# Fitting a nanobody to a DUF5397 protein, swap by swap

A phenylalanine sits on one strand of this target, just ahead of a short loop of glycine, proline and a second phenylalanine. The target is a DUF5397 domain-containing protein from Pseudomonadota, and the binder is a 115-residue nanobody. Every structure and binding effect here came from computation, not from measurement.

Target sequence: MSSKSEQKIGKDADLASPSVPVGEIKSFGPFGPKYEVGKALRQLEEGEWLVEITLVETGEKTEYRLSSLLEDPAAK

Starting nanobody: QVQLQESGGGLVQAGGSLRLSCAVSGISLSRLTKYWYRQAPGKQRELVAIIISETFTYYADSAKGRFTISRDNTKNTVYLQMDNLKPEDTAVYYCNADRRRQDYWGQGTQVTVSS

The two are predicted to dock like this:
Amino acid sequence: MSSKSEQKIGKDADLASPSVPVGEIKSFGPFGPKYEVGKALRQLEEGEWLVEITLVETGEKTEYRLSSLLEDPAAK
Amino acid sequence: QVQLQESGGGLVQAGGSLRLSCAVSGISLSRLTKYWYRQAPGKQRELVAIIISETFTYYADSAKGRFTISRDNTKNTVYLQMDNLKPEDTAVYYCNADRRRQDYWGQGTQVTVSS
Repeated sequence: MSSKSEQKIGKDADLASPSVPVGEIKSFGPFGPKYEVGKALRQLEEGEWLVEITLVETGEKTEYRLSSLLEDPAAK
Repeated sequence: QVQLQESGGGLVQAGGSLRLSCAVSGISLSRLTKYWYRQAPGKQRELVAIIISETFTYYADSAKGRFTISRDNTKNTVYLQMDNLKPEDTAVYYCNADRRRQDYWGQGTQVTVSS
């Protein structure tokens, strides 16, 4: 039973994982429906990740590009 | 440089159908999220549909069940099939291929639905 070393092996592993505003509510663009930001799921390519999002109105979950998510406006 | 060119609008009677096209050049469709927006006279621009992947699409309530967004990667083109059109669907329809490039709105394509 060990559990000492975390796998922050490579501090860069955490830096390779992007900062994702988990739990924030945003909208698809200024005119779109609201969604809640979930966790990063996987990397698509250098500098791009897929993040789980949950549509507020339907509860439906899907994958969404982090670059798009970061540019979407915050919603309340 | 990414460019968007909309086409396929026109005049149609209520109950009719139109298919809009948005040809994309400068980048592969597979690397983009695609949107259709519309703006009626005197109203704010509103989202109509999003295609995030071939397995995930979203439609505004006003479009659900009547409009279908799709893409054809071999033609690098996104489509909006509009069925059972109503006068309130009258608007200029715009496609947008990337949030970072929202400034790449084309001139739009006019859809006019007569009652």

Residues are numbered sequentially along each chain, not by an antibody scheme. A script chose the swaps, all in the binder, and each mutant was compared with the parent sequence, the best design up to that point.

## 1. R31->D, L32->M, T33->K, Y35->V

The starting nanobody had no reliable placement on the target, so these four CDR1 residues had no known partners. Predicted affinity stayed about level. The mutant could not be placed either, and the parent sequence was kept.

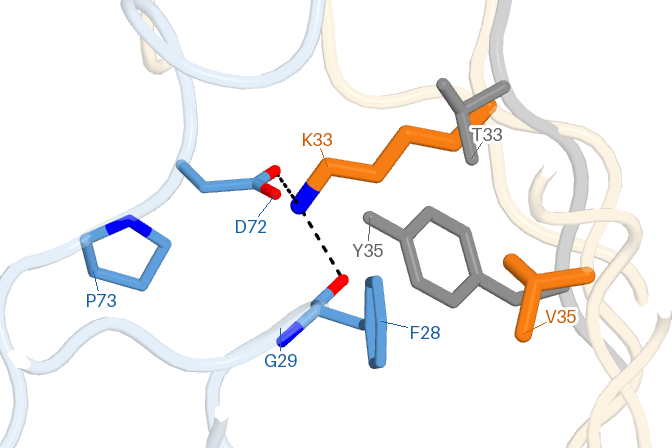
T33->K and Y35->V near target F28, G29, D72 and P73, with the old binder laid onto the new pose; old side chains are gray, new ones orange and target residues blue. Only one of the repeated predictions is pictured each time, with dashes for its possible hydrogen bonds; only those that persist from model to model count as bonds in the text.

## 2. L32->Q

This swap traded a CDR1 leucine with no assignable contacts for a polar amide. It made little difference to predicted binding, and the pose remained uncertain.

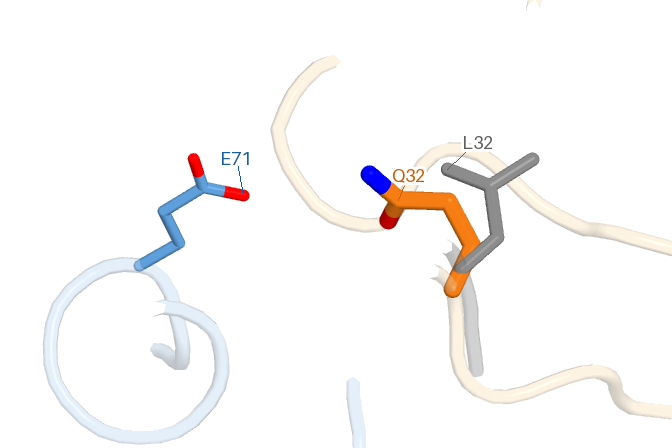
L32->Q near target E71, with the old binder overlaid on the new pose.

## 3. R99->Y

In CDR3, an arginine with no established partner became an uncharged aromatic. The mutant ranked about even with the parent sequence and still lacked a dependable pose.

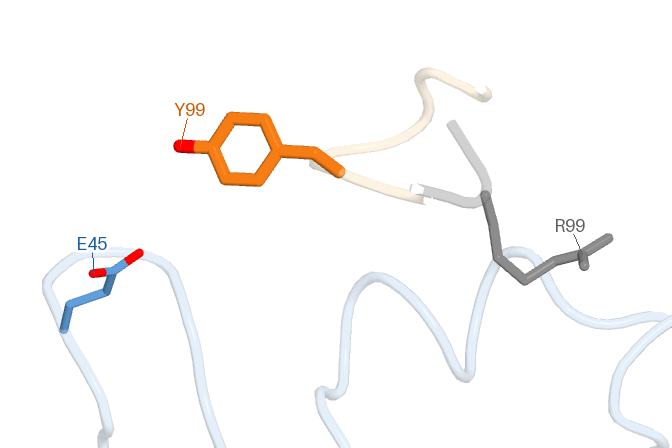
R99->Y near target E45, with the old binder overlaid on the new pose.

## 4. R99->Y, Q102->V

The same tyrosine came with a valine further along CDR3, where the glutamine also had no known contact. Predicted binding was again essentially unchanged, with no trustworthy interface to inspect.

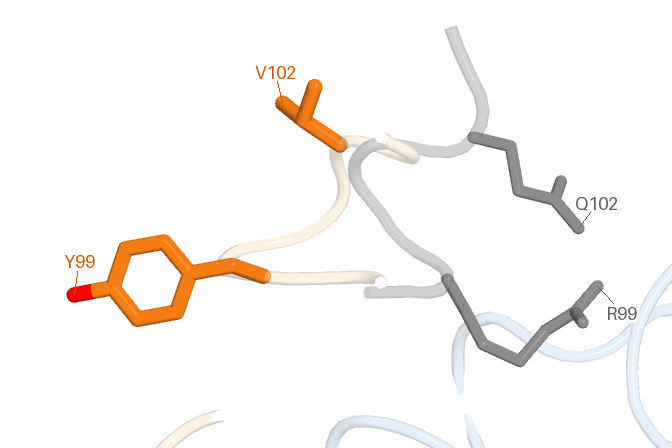
R99->Y and Q102->V, with the old binder overlaid on the new pose and no target residue close enough to draw.

## 5. I52->Y

A branched CDR2 isoleucine, its partners undefined, gave way to a larger ring. The swap was predicted to impair binding. Extra bulk may have been unwelcome, but neither pose was firm enough to show why.

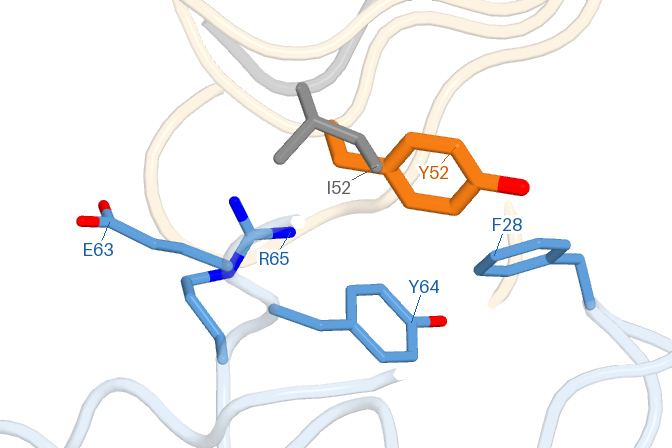
I52->Y near target F28, E63, Y64 and R65.

## 6. L32->I, T33->D, F56->D, Y58->N

These swaps added two acids and replaced two CDR2 aromatics, all at positions without settled contacts. The mutant was a poorer predicted binder. Losing the rings could have cost packing surface, though the uncertain pose and simultaneous changes left the cause open.

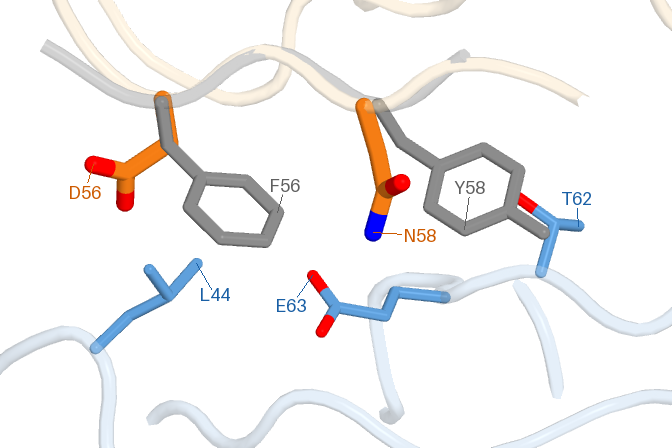
F56->D and Y58->N near target L44, T62 and E63, with the old binder overlaid on the new pose.

## 7. T33->L

CDR1's small, polar T33, still without an identified partner, became hydrophobic. Predicted affinity hardly moved, and no reliable pose emerged. The starting nanobody remained the parent sequence.

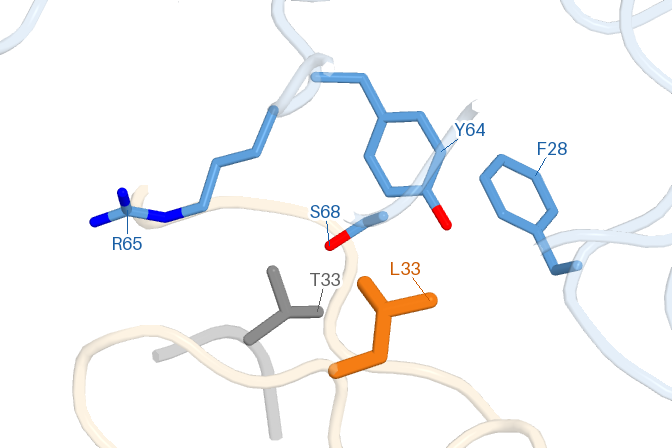
T33->L near target F28, Y64, R65 and S68.

## 8. R31->K, K34->M, R99->Y, Q102->R

Two swaps fell in CDR1 and two in CDR3, none at a residue with known contacts. This mutant was predicted to bind more tightly and became the parent sequence.

It also had a definable pose. Binder K31 formed a salt bridge with target E46 and binder Y99 grazed target E71, while M34 and R102 made no consistent contact. The salt bridge may have helped, but no swap was shown to be responsible, and R99->Y alone had been neutral.

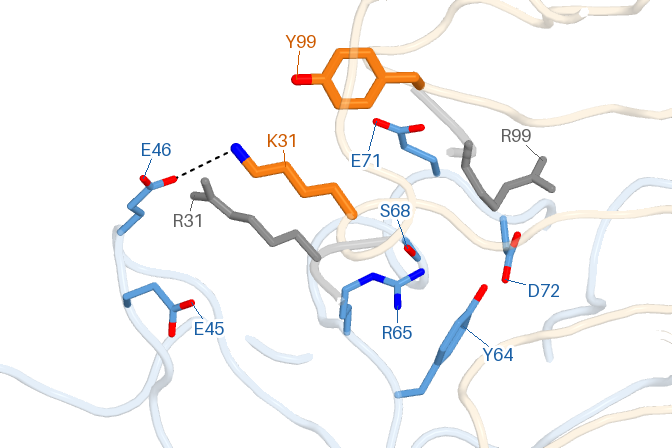
R31->K and R99->Y near target E45, E46, R65 and E71.

## 9. Y35->A, I50->F, D98->N

Binder Y35 rested against target F28, and binder I50 against target F28 and P33. In CDR3, D98 lay near target D72, one negative charge beside another. With all three swapped, predicted affinity fell sharply.

The pose became unreliable again. Shrinking one partner of F28 while enlarging another probably spoiled the fit, outweighing any relief from neutralizing D98.

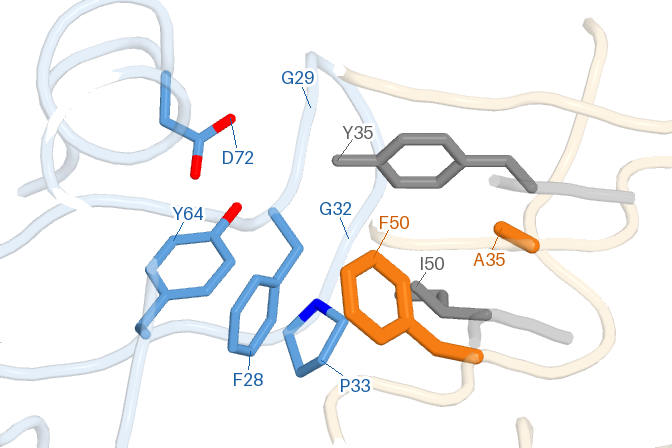
I50->F and Y35->A near target F28, G29, P33 and Y64.

## 10. Y35->K, D98->S, Y99->W, R101->K

Besides Y35 on target F28 and D98 near target D72, this mutant changed Y99 and R101, which both brushed target E71. It ranked lower.

Binder K35 still lay against F28, S98 and W99 skimmed E71, and K101 made a backbone hydrogen bond with it. Binder T33 gained packing on target Y64, while binder I52 lost a backbone hydrogen bond with target R65. A flexible, charged lysine may suit F28 less well than a ring, but the four swaps could not be separated.

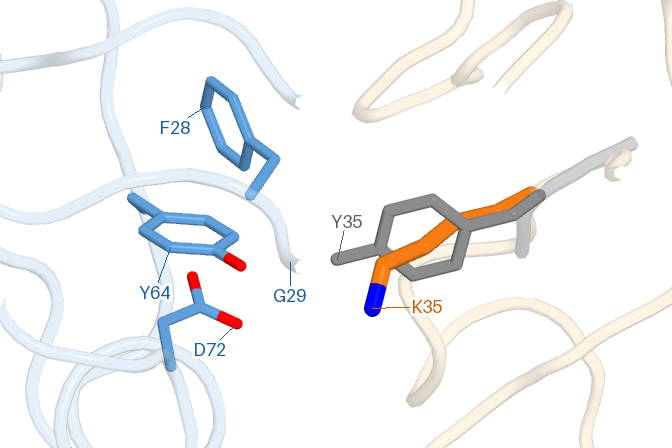
Y35->K near target F28, G29, Y64 and D72.

## 11. T33->P

Binder T33 hydrogen-bonded to target R65. Replacing it with proline was predicted to weaken binding, and the pose lost its definition. Proline has no hydroxyl and constrains the backbone, either of which might have unsettled CDR1 in this parent sequence.

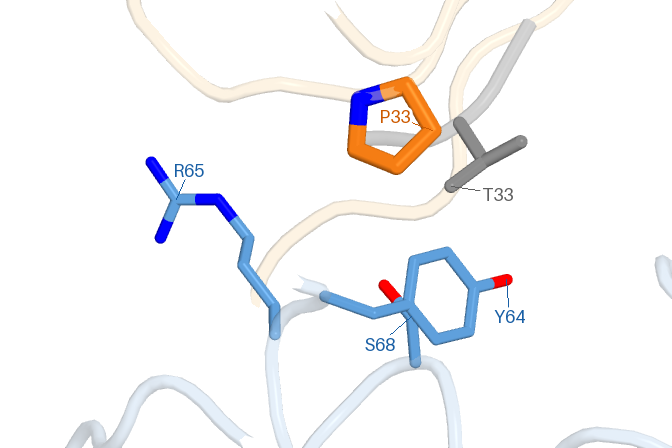
T33->P near target Y64, R65 and S68.

## 12. S30->I, L32->E, Y35->H

In CDR1, S30 lightly touched target R65, L32 made a backbone hydrogen bond with it, and Y35 leaned on target F28. The mutant was a much poorer predicted binder, with no dependable pose.

Every Y35 replacement since the pose emerged had now accompanied a loss. That suggested F28 favored the tyrosine, although Y35 was never changed alone.

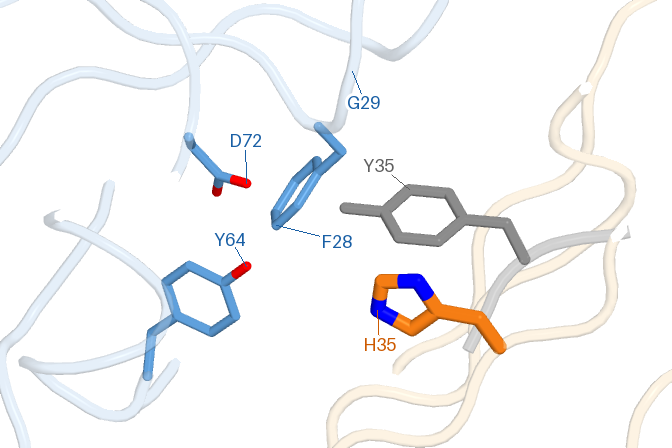
Y35->H near target F28, G29, Y64 and D72.

## 13. T33->P, T57->A, D98->Y

Binder T33 had its hydrogen bond to target R65, CDR2's T57 had no lasting contact, and D98 faced the like charge of target D72. Together, the swaps were predicted to improve binding, and all were carried forward.

Binder Y98 packed against target G29, P30 and P73 and hydrogen-bonded to the backbone of target E71. Binder P33 settled on target Y64, while A57 stayed out of contact.

The rest of the interface shifted too. Binder K31 left target E46 to pack on R65, and binder L32 and I52 lost their backbone hydrogen bonds with R65. Binder Y58 gained a hydrogen bond to target E57, though the acidic framework residue D61 also moved near that glutamate.

Since T33->P had hurt on its own, Y98 was a plausible source of the gain: it removed a repulsion and laid a ring against prolines. No mutant isolated it, however.

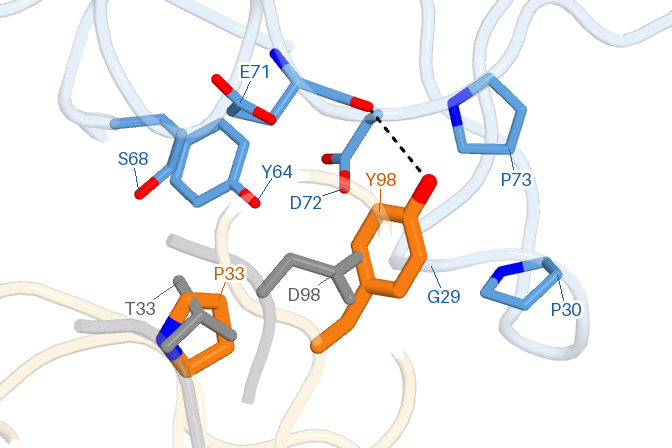
D98->Y and T33->P near target G29, P30, Y64, E71, D72 and P73.

## 14. L32->N, D103->M

Binder L32 made only glancing contact with target S68, and CDR3's D103 sat against target P30. Predicted affinity rose substantially, making this the new parent sequence.

Binder N32 touched S68 just as lightly, but M103 packed on both target P30 and F31. A flexible, nonpolar side chain should suit those rings better than a carboxylate that prefers water. The contacts pointed to M103, though a contribution from N32 could not be excluded.

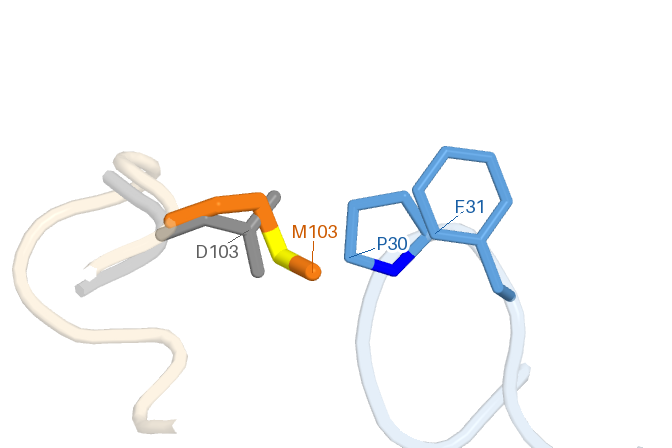
D103->M beside target P30 and F31.

## 15. Y58->S

In CDR2, Y58 covered target P33 and L55 and hydrogen-bonded to target E57. With serine there, the nanobody was predicted to bind far more weakly.

S58 scarcely reached either hydrophobic residue, the hydrogen bond was gone, and the binder's own P33 lost packing against target S68. Serine was probably too short to cover this patch.

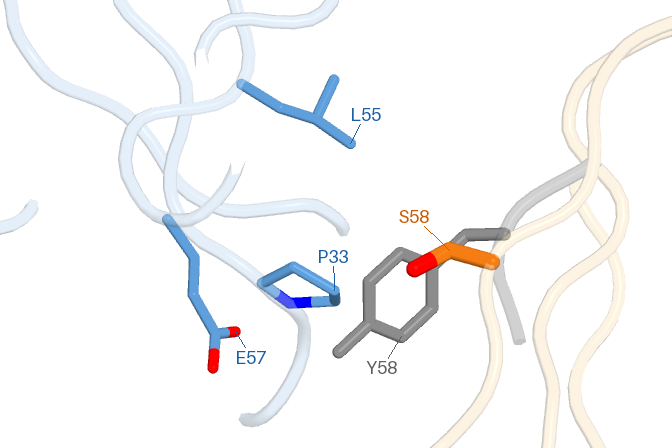
Y58->S beside target P33, L55 and E57.

## 16. I52->P

Binder I52 spanned target F28 and Y64. The proline mutant ranked lower. P52 kept Y64 but lost F28, which may explain the drop, along with possible strain in CDR2. As tyrosine had also fared worse earlier, the position seemed to favor isoleucine's particular shape.

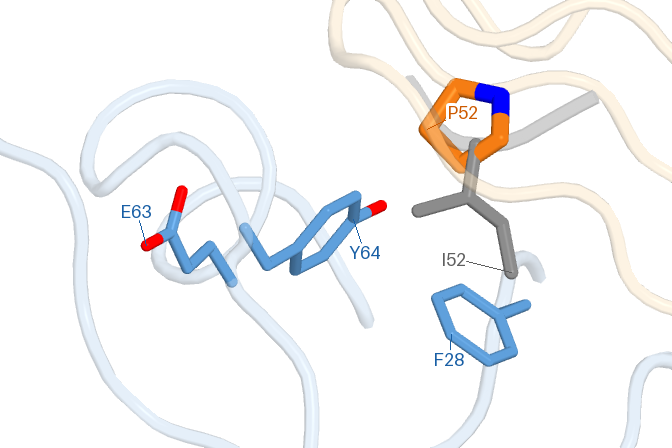
I52->P beside target F28, E63 and Y64.

## 17. Y58->H

Here Y58, the partner of target P33, L55 and E57, became a smaller, more polar ring. Predicted affinity fell, though less than with serine.

H58 still packed on P33 and L55 but made no hydrogen bond to E57, and binder Y35 lost one to the backbone of target G29. Histidine may have offered too little nonpolar surface.

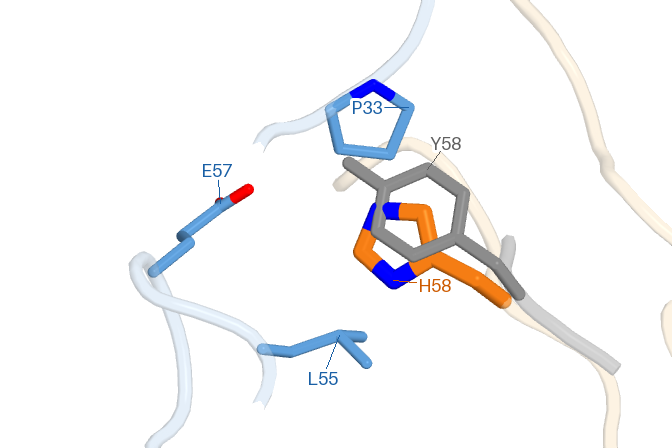
Y58->H beside target P33, L55 and E57.

## 18. Y58->I

Isoleucine replaced the same tyrosine, removing the ring that lay on target P33 and L55 and the hydroxyl that met target E57. Predicted binding held about steady, and the parent sequence kept Y58.

I58 packed on both hydrophobic residues and reached target F28 too, while binder P33 lost its packing on target S68. Taken together, the swaps here suggested that nonpolar bulk mattered most, and that extra packing could stand in for the hydrogen bond.

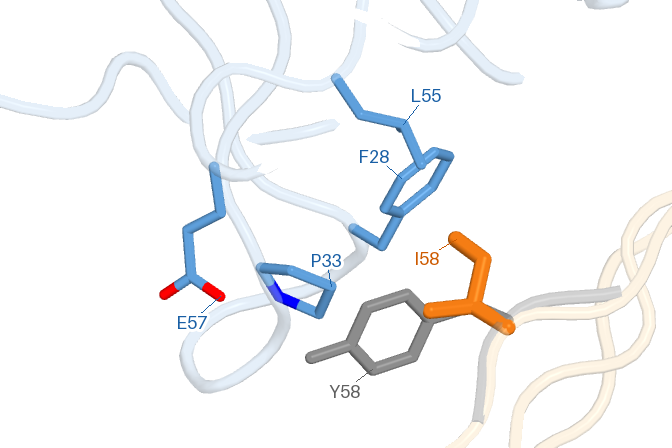
Y58->I beside target F28, P33, L55 and E57.

## 19. S53->N

CDR2's S53 had no persistent contact with the target. Asparagine made the nanobody a better predicted binder, and the swap was kept.

N53 hydrogen-bonded to target T62 and to the backbone of target E63. The longer amide probably reached polar groups on this strand that serine could not. Elsewhere, binder R101 gained packing on target E71, and binder P33 lost it on target S68.

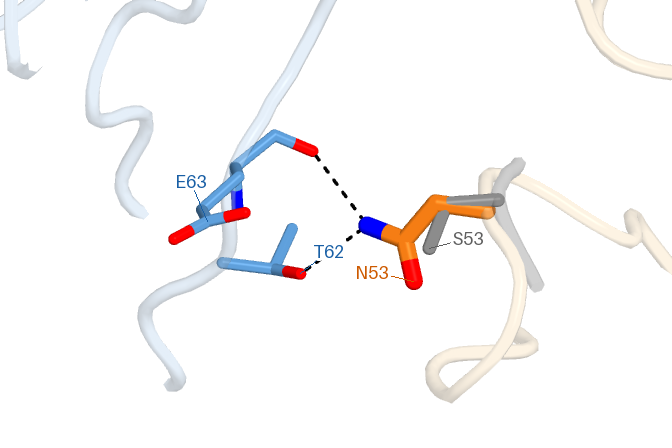
S53->N beside target T62 and E63.

## What this target wants

Mutant 19 was the best design overall, ranking far above the start with a confidently predicted interface. It carried R31->K, L32->N, T33->P, K34->M, S53->N, T57->A, D98->Y, R99->Y, Q102->R and D103->M.

Final nanobody: QVQLQESGGGLVQAGGSLRLSCAVSGISLSKNPMYWYRQAPGKQRELVAIIINETFAYYADSAKGRFTISRDNTKNTVYLQMDNLKPEDTAVYYCNAYYRRRMYWGQGTQVTVSS

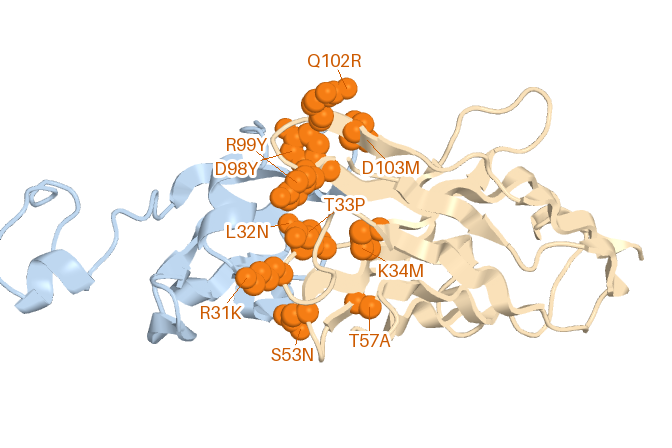
The final complex, with the target pale blue, the binder pale orange and side chains that differ from the start as orange spheres.

The predictions favored a hydrophobic core around target F28, supplied by the binder's original Y35, I50 and I52. Beside it, binder position 58 needed a large, mostly nonpolar side chain, tyrosine or isoleucine, over target P33 and L55. Binder F56 lay along target L55, E60 and T62, while binder P33 and K31 rested on target Y64 and R65, respectively.

In CDR3, the favored designs replaced acids with residues that pack: Y98 against target G29, P30 and P73, and M103 against target P30 and F31. Both arrived with other swaps, so their individual worth was inferred. Polar contacts lined the rim, with an amide at binder 53 meeting target T62 and E63, and binder R100 and R101 hydrogen-bonding near the target's L70 and E71.

The predictions argued against small or polar residues at binder 58, proline or tyrosine at 52 and, less directly, replacing Y35 or keeping acids at 98 and 103. Binder D61 remained close to the like charge of target E57, a possible liability that no mutant tested.